# Nanobody design against a bacterial DUF4258 domain-containing protein

Target sequence (possibly one domain of the protein): MKLKYTEHLENRLKLRKIDHDLPGKIFEQANEVYYDDETKYYVAIMEVNLYNKKRDVMVAFDYEDDIVKLLTIHPLKEGQKENRVRNGRWRKA

Starting nanobody: QLQLVESGGGLVQAGGSMRLSCAASRNIPLLTVGWHRQAPGKQRELVAKIFLELPYYADSVKGRFTISRDNTKNTVYLQMNSLKVEDTAVYYCAAHGALTSQAYWGQGTQVTVSS

Structure prediction before any mutation:
């Protein structure tokens, strides 16, 4: 699989001052992956140090053929992952 | 840190079937996992690989082999049907990510197809 960042992700990394390598690291090392029934994208989640605090950070992605597109990155609020899994929005992939 | 353990190899008659398993020591849902084989005197060649639900097969095995993944067991399977003598090889499980050229390899399992 080949990994590509979208222009939106590139801009978000700059605006939010997030290390350019972080989305790729999360994608490769995540052990939690969900399918988001609202967006129709996948989400990879990993606990990382971001803004001097350990937090769960999600990366949204899609794939077609041999290309994975990383679409955006967001820190999760406490309990947010659990709520989305419990209400069925995020299904374990 | 990732360990891969193959199982399921052995002796089988031509035309028979066999299933190989590759158990991973941790959940690796976003790594590409595949099977390579090496016959005596030949170079190691890709047989099949899978990313999420997207499989790929070498032309020599299309229609005869099926790769599948069970993430609840951290295991990837290779179902081999209609086996031929030329399928005789050591079969290796490998996993690799999109960002790195380095792969994690298992120890290999011998598959021998007799006529």
């Amino acid at each position: 699989m080949k990994l590509k960042y979208t222009e939106h992700l590139e801009n978000r990394l700059k605006l939010r001052k997030i290390d350019h390598d972080l989305p790729g690291k999360i994608f490769e090392q995540a052990n939690e992956v969900y399918y988001d029934d609202e967006t129709k994208y996948y989400v990879a989640i990993m606990e990382v140090n971001l803004y001097n605090k350990k937090r769960d950070v999600m990366v949204a992605f899609d794939y077609e053929d041999d290309i994975v597109k990383l679409l955006t990155i967001h820190p999760l609020k406490e309990g947010q992952k659990e709520n989305r899994v419990r209400n069925g929005r995020w299904r374990k992939a | 840190q990732l360990q891969l353990v193959e199982s399921g190899g052995g002796l089988v008659q031509a035309g028979g079937s066999m299933r190989l398993s590759c158990a991973a020591s941790r959940n690796i849902p976003l790594l590409t996992v595949g099977w390579h084989r090496q016959a005596p005197g030949k170079q190691r060649e890709l047989v099949a690989k899978i990313f999420l639900e997207l499989p790929y097969y070498a032309d020599s095995v299309k229609g005869r082999f099926t790769i599948s993944r069970d993430n609840t067991k951290n295991t990837v399977y290779l179902q081999m049907n209609s086996l031929k003598v030329e399928d005789t090889a050591v079969y290796y499980c490998a996993a690799h990510g999109a960002l790195t050229s380095q792969a994690y390899w298992g120890q290999g399992t011998q598959v021998t197809v007799s006529s």

The site combines the target's hydrophobic and aromatic residues M1, L3, F27, V33, F61, Y63 and V68 with polar ones such as E28 and N31. In the starting nanobody, L30 of CDR1 lies against target F27, V33 and F61, and F51 of CDR2 against target M1, F27, Y63 and V68. In CDR3, the backbone of A98 and L99 hydrogen-bonds to target E28.

All structures and binding effects here are computed, and none is measured. Numbering is sequential along each chain, with no antibody scheme, and residues belong to the nanobody unless marked as the target's. Each variant is compared with its parent, the best design so far.

## CDR1 and CDR2 around target F27 and Y63

N27S, P29F and L30V together come out behind in the prediction. In the parent, N27 hydrogen-bonds to the backbone of target N31, P29 rests on target N31 and V33, and L30 reaches target F27 and F61. Valine may be too short for that reach, but the variant has no reliable pose to confirm it.

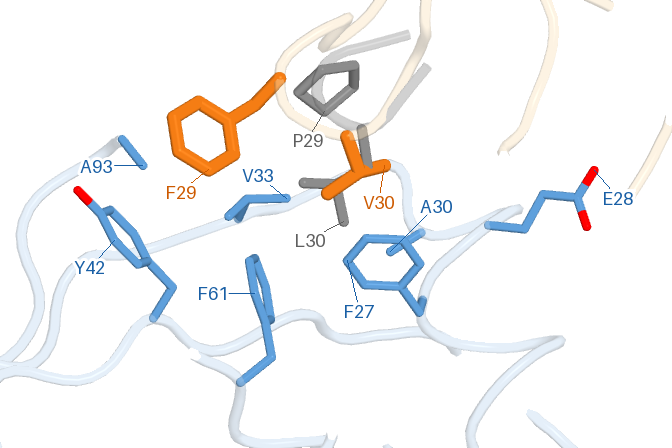
L30V and P29F near target F27, V33 and F61, with old side chains gray, new ones orange and target residues blue. Throughout, dashed lines are the polar contacts of just the one model drawn; some don't hold up in repeat predictions, and the text doesn't count them.

The variant with L30V, F51I and T100G is expected to reduce affinity sharply. T100 only grazes target E28, whereas L30 and F51 both lean on target F27 and its neighbors. Shrinking both plausibly leaves that surface poorly covered, though the new contacts cannot be established.

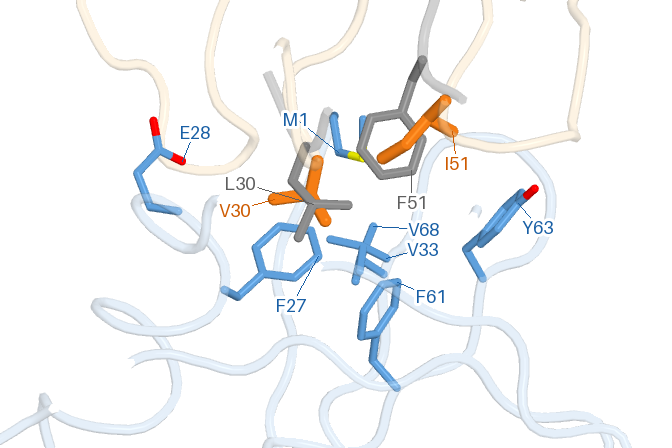
L30V and F51I beside target M1, F27, F61 and Y63.

Combining L30F, F51W and E53Y puts the design far behind in the prediction. The parent's E53 makes only glancing contact with target Y63, and the variant cannot be placed with confidence. Larger rings may not fit where L30 and F51 sit.

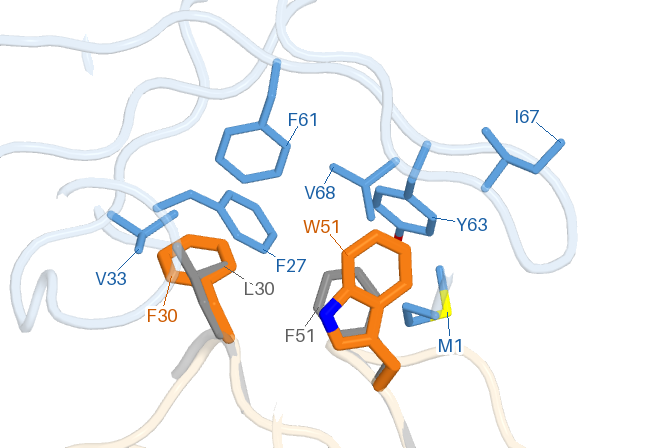
L30F and F51W laid onto the parent's pose, among target F27, V33, F61 and Y63.

I28V, L31F and L54S are together expected to enhance affinity. Position 28 has no steady target contact before or after, and position 31 still just brushes target E28. L54 lies against target D65, while S54 lightly touches target Y63. Removing a hydrophobic group from beside a carboxylate may help, although no swap is isolated. Elsewhere, A98 gains target F27 and L99 loses target G24. All three swaps are carried forward.

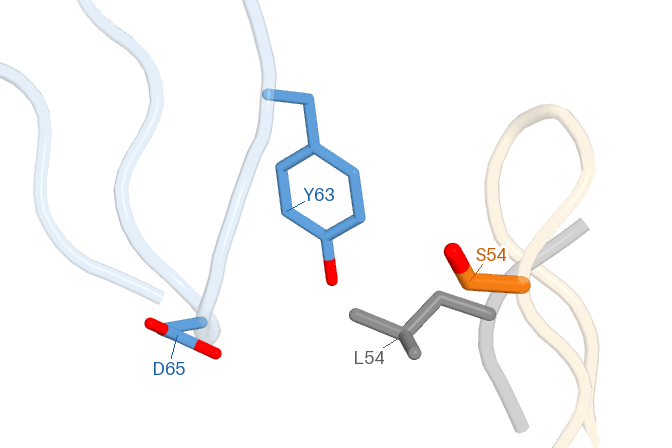
L54S with target Y63 and D65.

With N27D, T32S and F51Y, the design comes out far behind its new parent in the prediction. In that parent, N27 bonds to the backbone of target N31 and T32 skims target M1. Tyrosine would bring a hydroxyl into the largely nonpolar surroundings of F51, a possible cost that cannot be checked without a dependable pose.

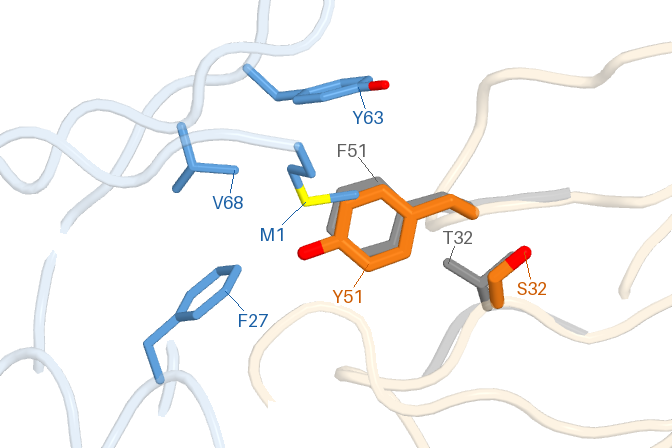
F51Y and T32S overlaid on the parent's pose, with target M1, F27, Y63 and V68.

A large drop in affinity is expected from L30F, F51Y and S54G. The binding geometry becomes uncertain. S54 has little target contact to lose at this stage, so suspicion falls on the added bulk at 30 and 51, although glycine could also loosen CDR2.

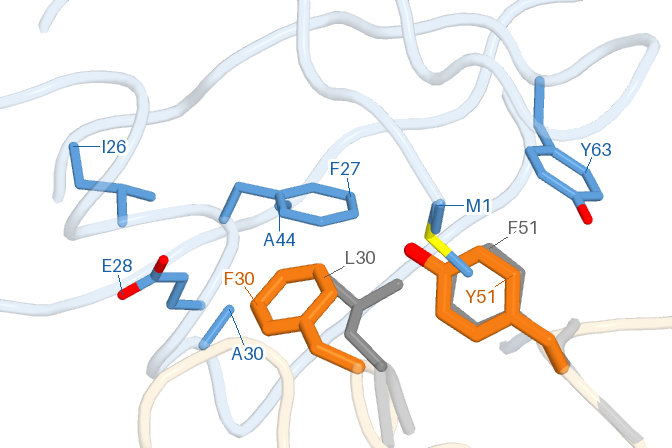
L30F and F51Y on the parent's pose, near target M1, F27, A44 and Y63.

L52D alone falls far behind in the prediction. The parent's L52 nestles against the rings of target Y42, F61 and Y63. The variant has no trustworthy pose, but the likely reason is that aspartate offers little nonpolar surface and would have to shed water from its charge to sit there.

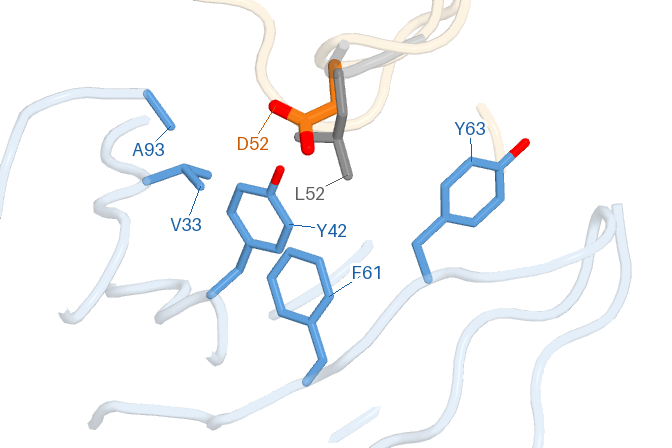
L52D set onto the parent's pose, facing target Y42, F61 and Y63.

Together, N27L, F51L and A98S are expected to reduce affinity greatly. L27 touches target N31 but lacks the asparagine's hydrogen bond. L51 keeps target M1 and Y63 while losing target F27 and V68, and S98 keeps target M1 but also loses target F27. Uncovering these hydrophobic residues probably contributes to the loss.

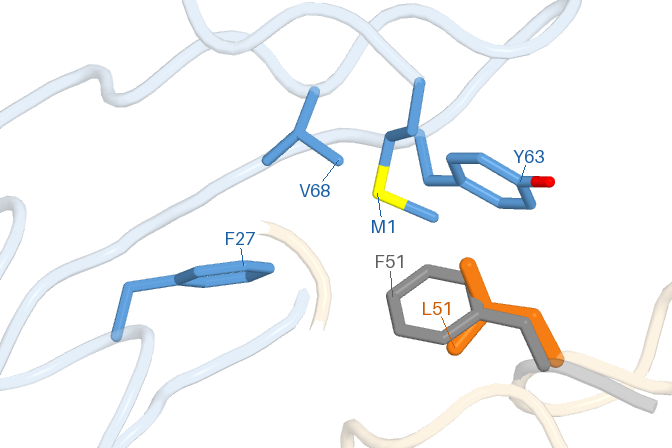
F51L among target M1, F27, Y63 and V68.

The prediction places L30I, F51D and L52M far behind the parent. No clear binding mode emerges. Isoleucine and methionine remain hydrophobic, so the strongest suspect is the charge that replaces F51 beside target F27 and V68.

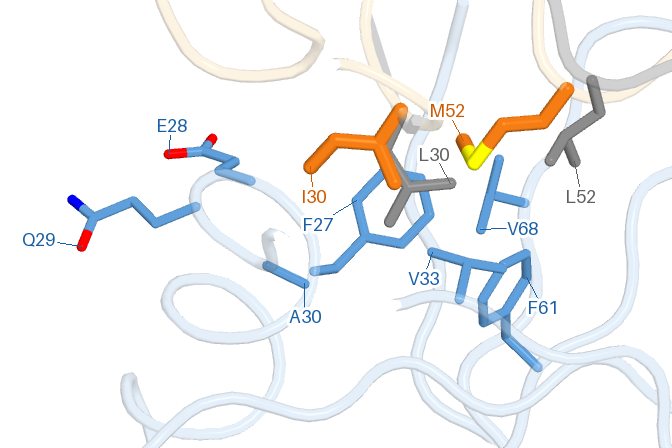
L30I and L52M superposed on the parent's pose, with target F27, V33 and F61.

N27W, F51W and L52Y also come out far behind in the prediction. Where the new side chains settle is unresolved. Each is larger than the one it replaces, and since F51 and L52 already share target Y63, crowding is a reasonable guess.

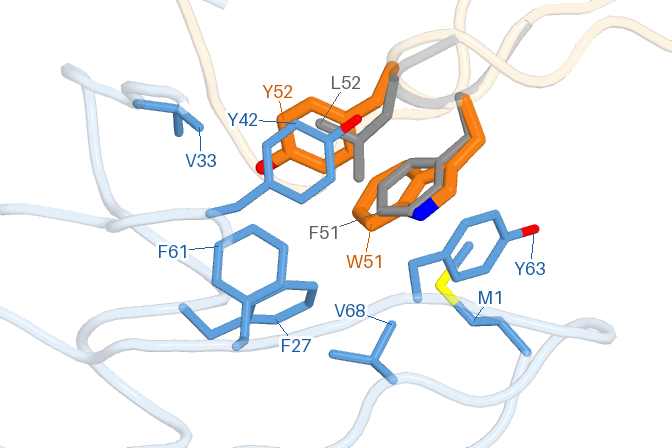
F51W and L52Y laid onto the parent's pose, around target F27, Y42, F61 and Y63.

## CDR3 and its neighbors around target M1 and E28

G97S by itself is expected to enhance affinity greatly. Glycine makes no lasting target contact, whereas serine hydrogen-bonds to target E28. F31 now also settles against target E28, and S54 rests on and hydrogen-bonds to target Y63. A bond from N71 to the backbone of target A93 is lost, as is the contact of A98 with target F27. A small hydroxyl donor suits a glutamate, and replacing glycine may steady the loop too. This variant becomes the parent.

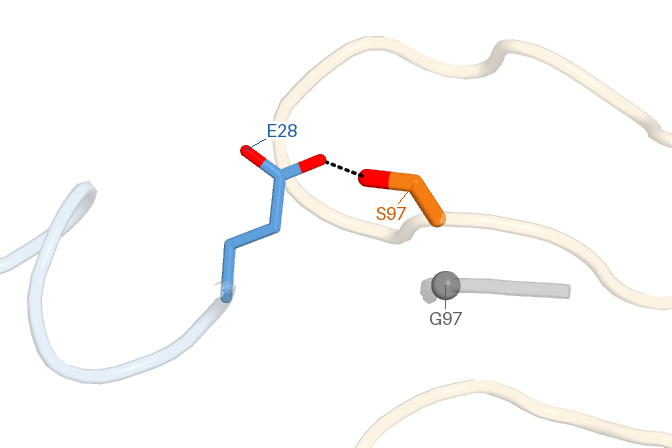
G97S next to target E28.

A98V leaves predicted affinity about unchanged. Alanine touches target M1, and valine extends this to target L3, F27 and V68. Meanwhile a hydrogen bond that the parent's E53 makes to target Y42 disappears, which may offset the wider packing. The parent stays as it is.

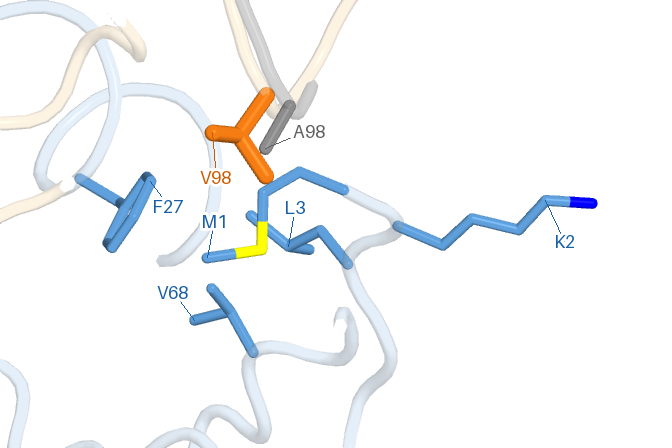
A98V with target M1, L3, F27 and V68.

The swaps T32V, P55T and Y56K come out behind in the prediction. V32 sits more firmly on target M1 than threonine does, and positions 55 and 56 make no steady contact in either form. However, L52 leaves target Y63, and the hydrogen bonds from E53 to target Y42 and from S54 to target Y63 vanish. P55 or Y56 may help hold CDR2 in shape.

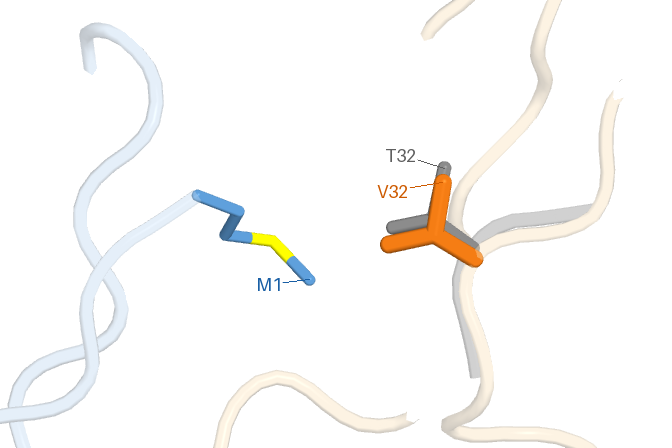
T32V beside target M1.

N27S, S54I and A98E are expected to reduce affinity substantially. The variant cannot be positioned reliably. Isoleucine lacks the hydroxyl that S54 offers target Y63, and serine may not reach the backbone of target N31 as N27 does. Glutamate at 98 would also put a charge beside the hydrophobic target M1.

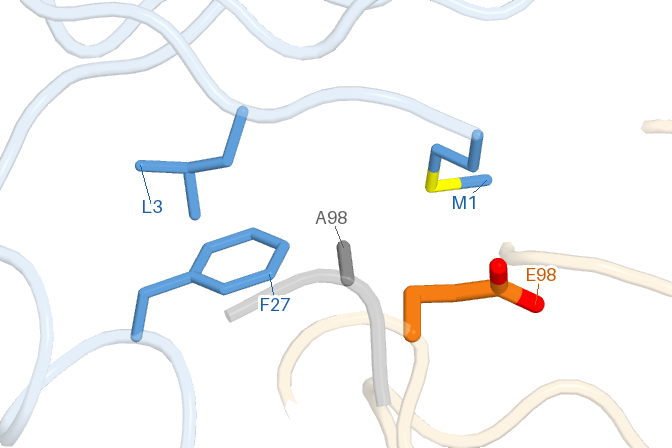
A98E near target M1, L3 and F27.

A variant carrying F31K, T32V and Q102E lands far behind in the prediction. K31 trades the ring's packing on target E28 for a salt bridge, V32 meets target M1, and position 102 still has no steady contact. A98 gains target F27, while L99 loses target G24. These contacts do not explain so large a loss, but they show that a new salt bridge is no guarantee of improvement.

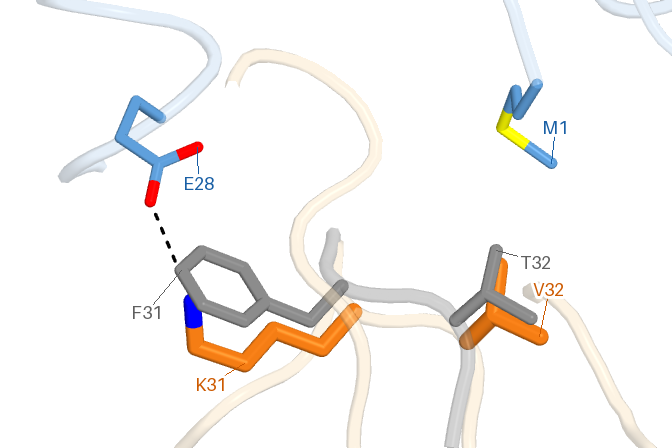
F31K and T32V with target E28 and M1.

P29I, A98V and S101G jointly come out ahead in the prediction. I29 lies on target N31 and V33 as proline does, V98 again spans target M1, L3, F27 and V68, and position 101 has no stable contact either way. R26 gains a hydrogen bond to the backbone of target E28 as N27 loses its bond to target N31. Since A98V alone is neutral on this parent, the gain presumably needs at least one of the other swaps. All three are kept.

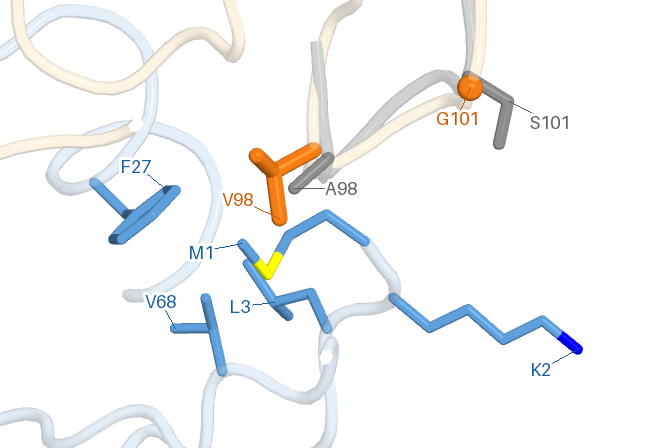
A98V and S101G, shown with target M1, L3, F27 and V68.

## Contacts around target V33, Y42 and G24

Lower affinity is expected from I29L, L52F and S54L. L29 retains target V33 but loses target N31. F52 keeps target Y42 and Y63 and exchanges target F61 for target V33 and A93. L54 still touches target Y63 without hydrogen-bonding to it, and E53 loses its bond to target Y42. N27 gains a bond to the backbone of target A30, apparently too little to compensate.

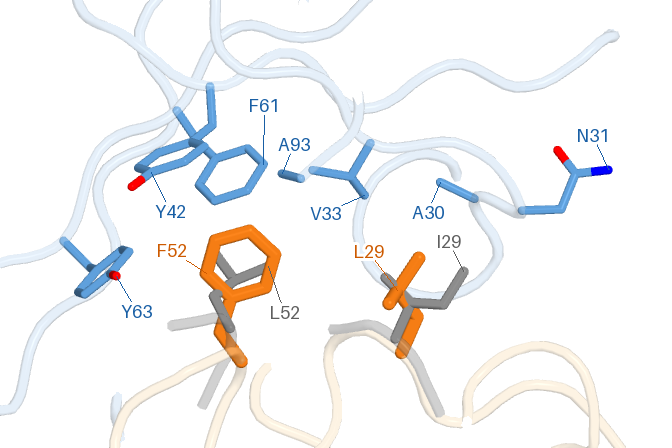
L52F and I29L among target N31, V33, Y42, F61 and Y63.

F31Y, E53F and L99Y come out behind the parent in the prediction. Y31 stays on target E28, and Y99 adds target K25 to the leucine's contacts with target L3, G24 and E28. F53 lies against target Y42 and A93, giving up the glutamate's hydrogen bond to target Y42 and its salt bridge with target R91. R26 also loses its bond to target E28, and S54 its packing on target Y63. The lost polar contacts may outweigh the added aromatic surface.

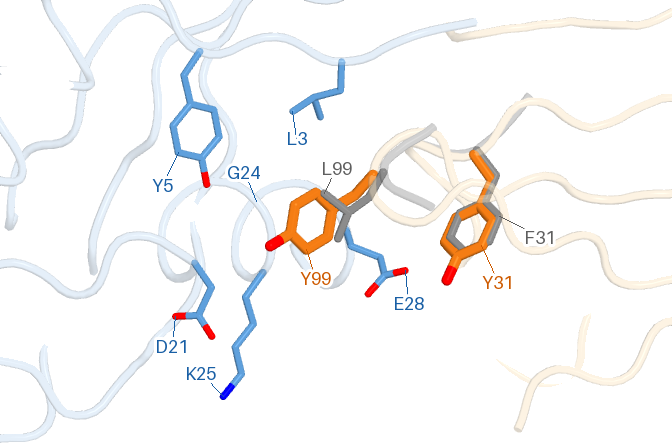
L99Y and F31Y near target L3, G24, K25 and E28.

L30F, F51L and L52F are expected to reduce affinity by a wide margin. The parent's side chains cover target F27, F61, Y63 and their neighbors, and the variant finds no convincing pose. All three positions remain hydrophobic, which suggests that shape matters here as well as chemistry.

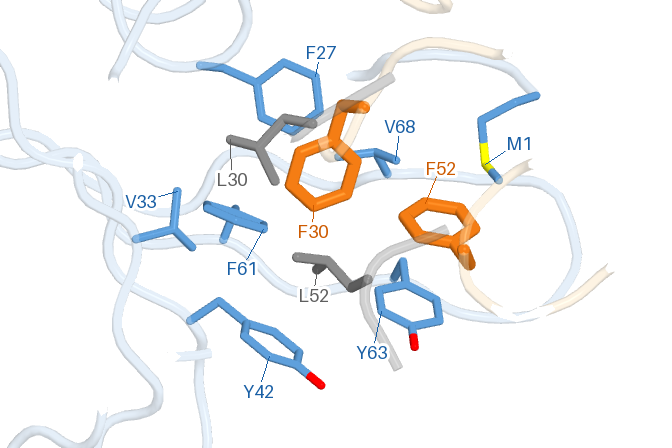
L30F and L52F with target F27, V33, Y42, F61 and Y63.

## The whole interface

The best design carries I28V, P29I, L31F, L54S, G97S, A98V and S101G. It comes out far ahead of the start in the prediction, with a confidently modelled interface.

Final nanobody: QLQLVESGGGLVQAGGSMRLSCAASRNVILFTVGWHRQAPGKQRELVAKIFLESPYYADSVKGRFTISRDNTKNTVYLQMNSLKVEDTAVYYCAAHSVLTGQAYWGQGTQVTVSS

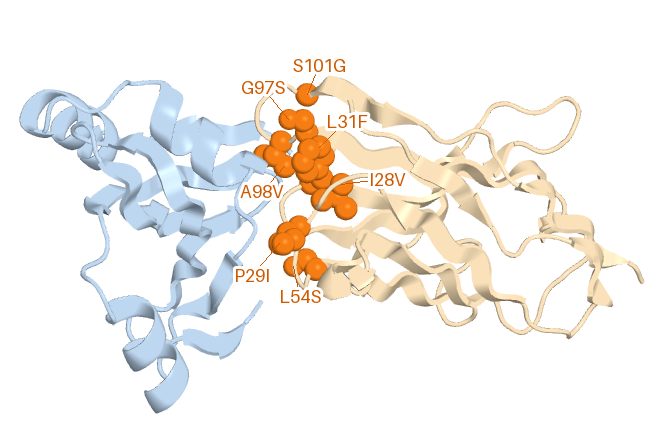
The final complex, with the target pale blue, the nanobody pale orange and side chains that differ from the start as orange spheres.

The predictions favor a closely fitted hydrophobic center: L30 on target F27, V33 and F61, F51 on target M1, F27, Y63 and V68, and L52 on target Y42, F61 and Y63. Every variant that alters these comes out behind, though only L52 is swapped alone. Aliphatic side chains extend this center, with I29 by target V33 and with V98 and L99 by target L3.

Around it, the predictions favor specific polar partners. The clearest is a serine at 97 for target E28, which R26 and F31 also contact. Support for E53, paired with target Y42 and R91, and for S54, paired with target Y63, comes only from combined swaps.

They disfavor aspartate at 52 and, on the weaker evidence of combined swaps, acidic residues at 51 or 98, lysine at 31, resized side chains in the hydrophobic center, hydrophobic replacements at 53 or 54, and changes to P55 and Y56.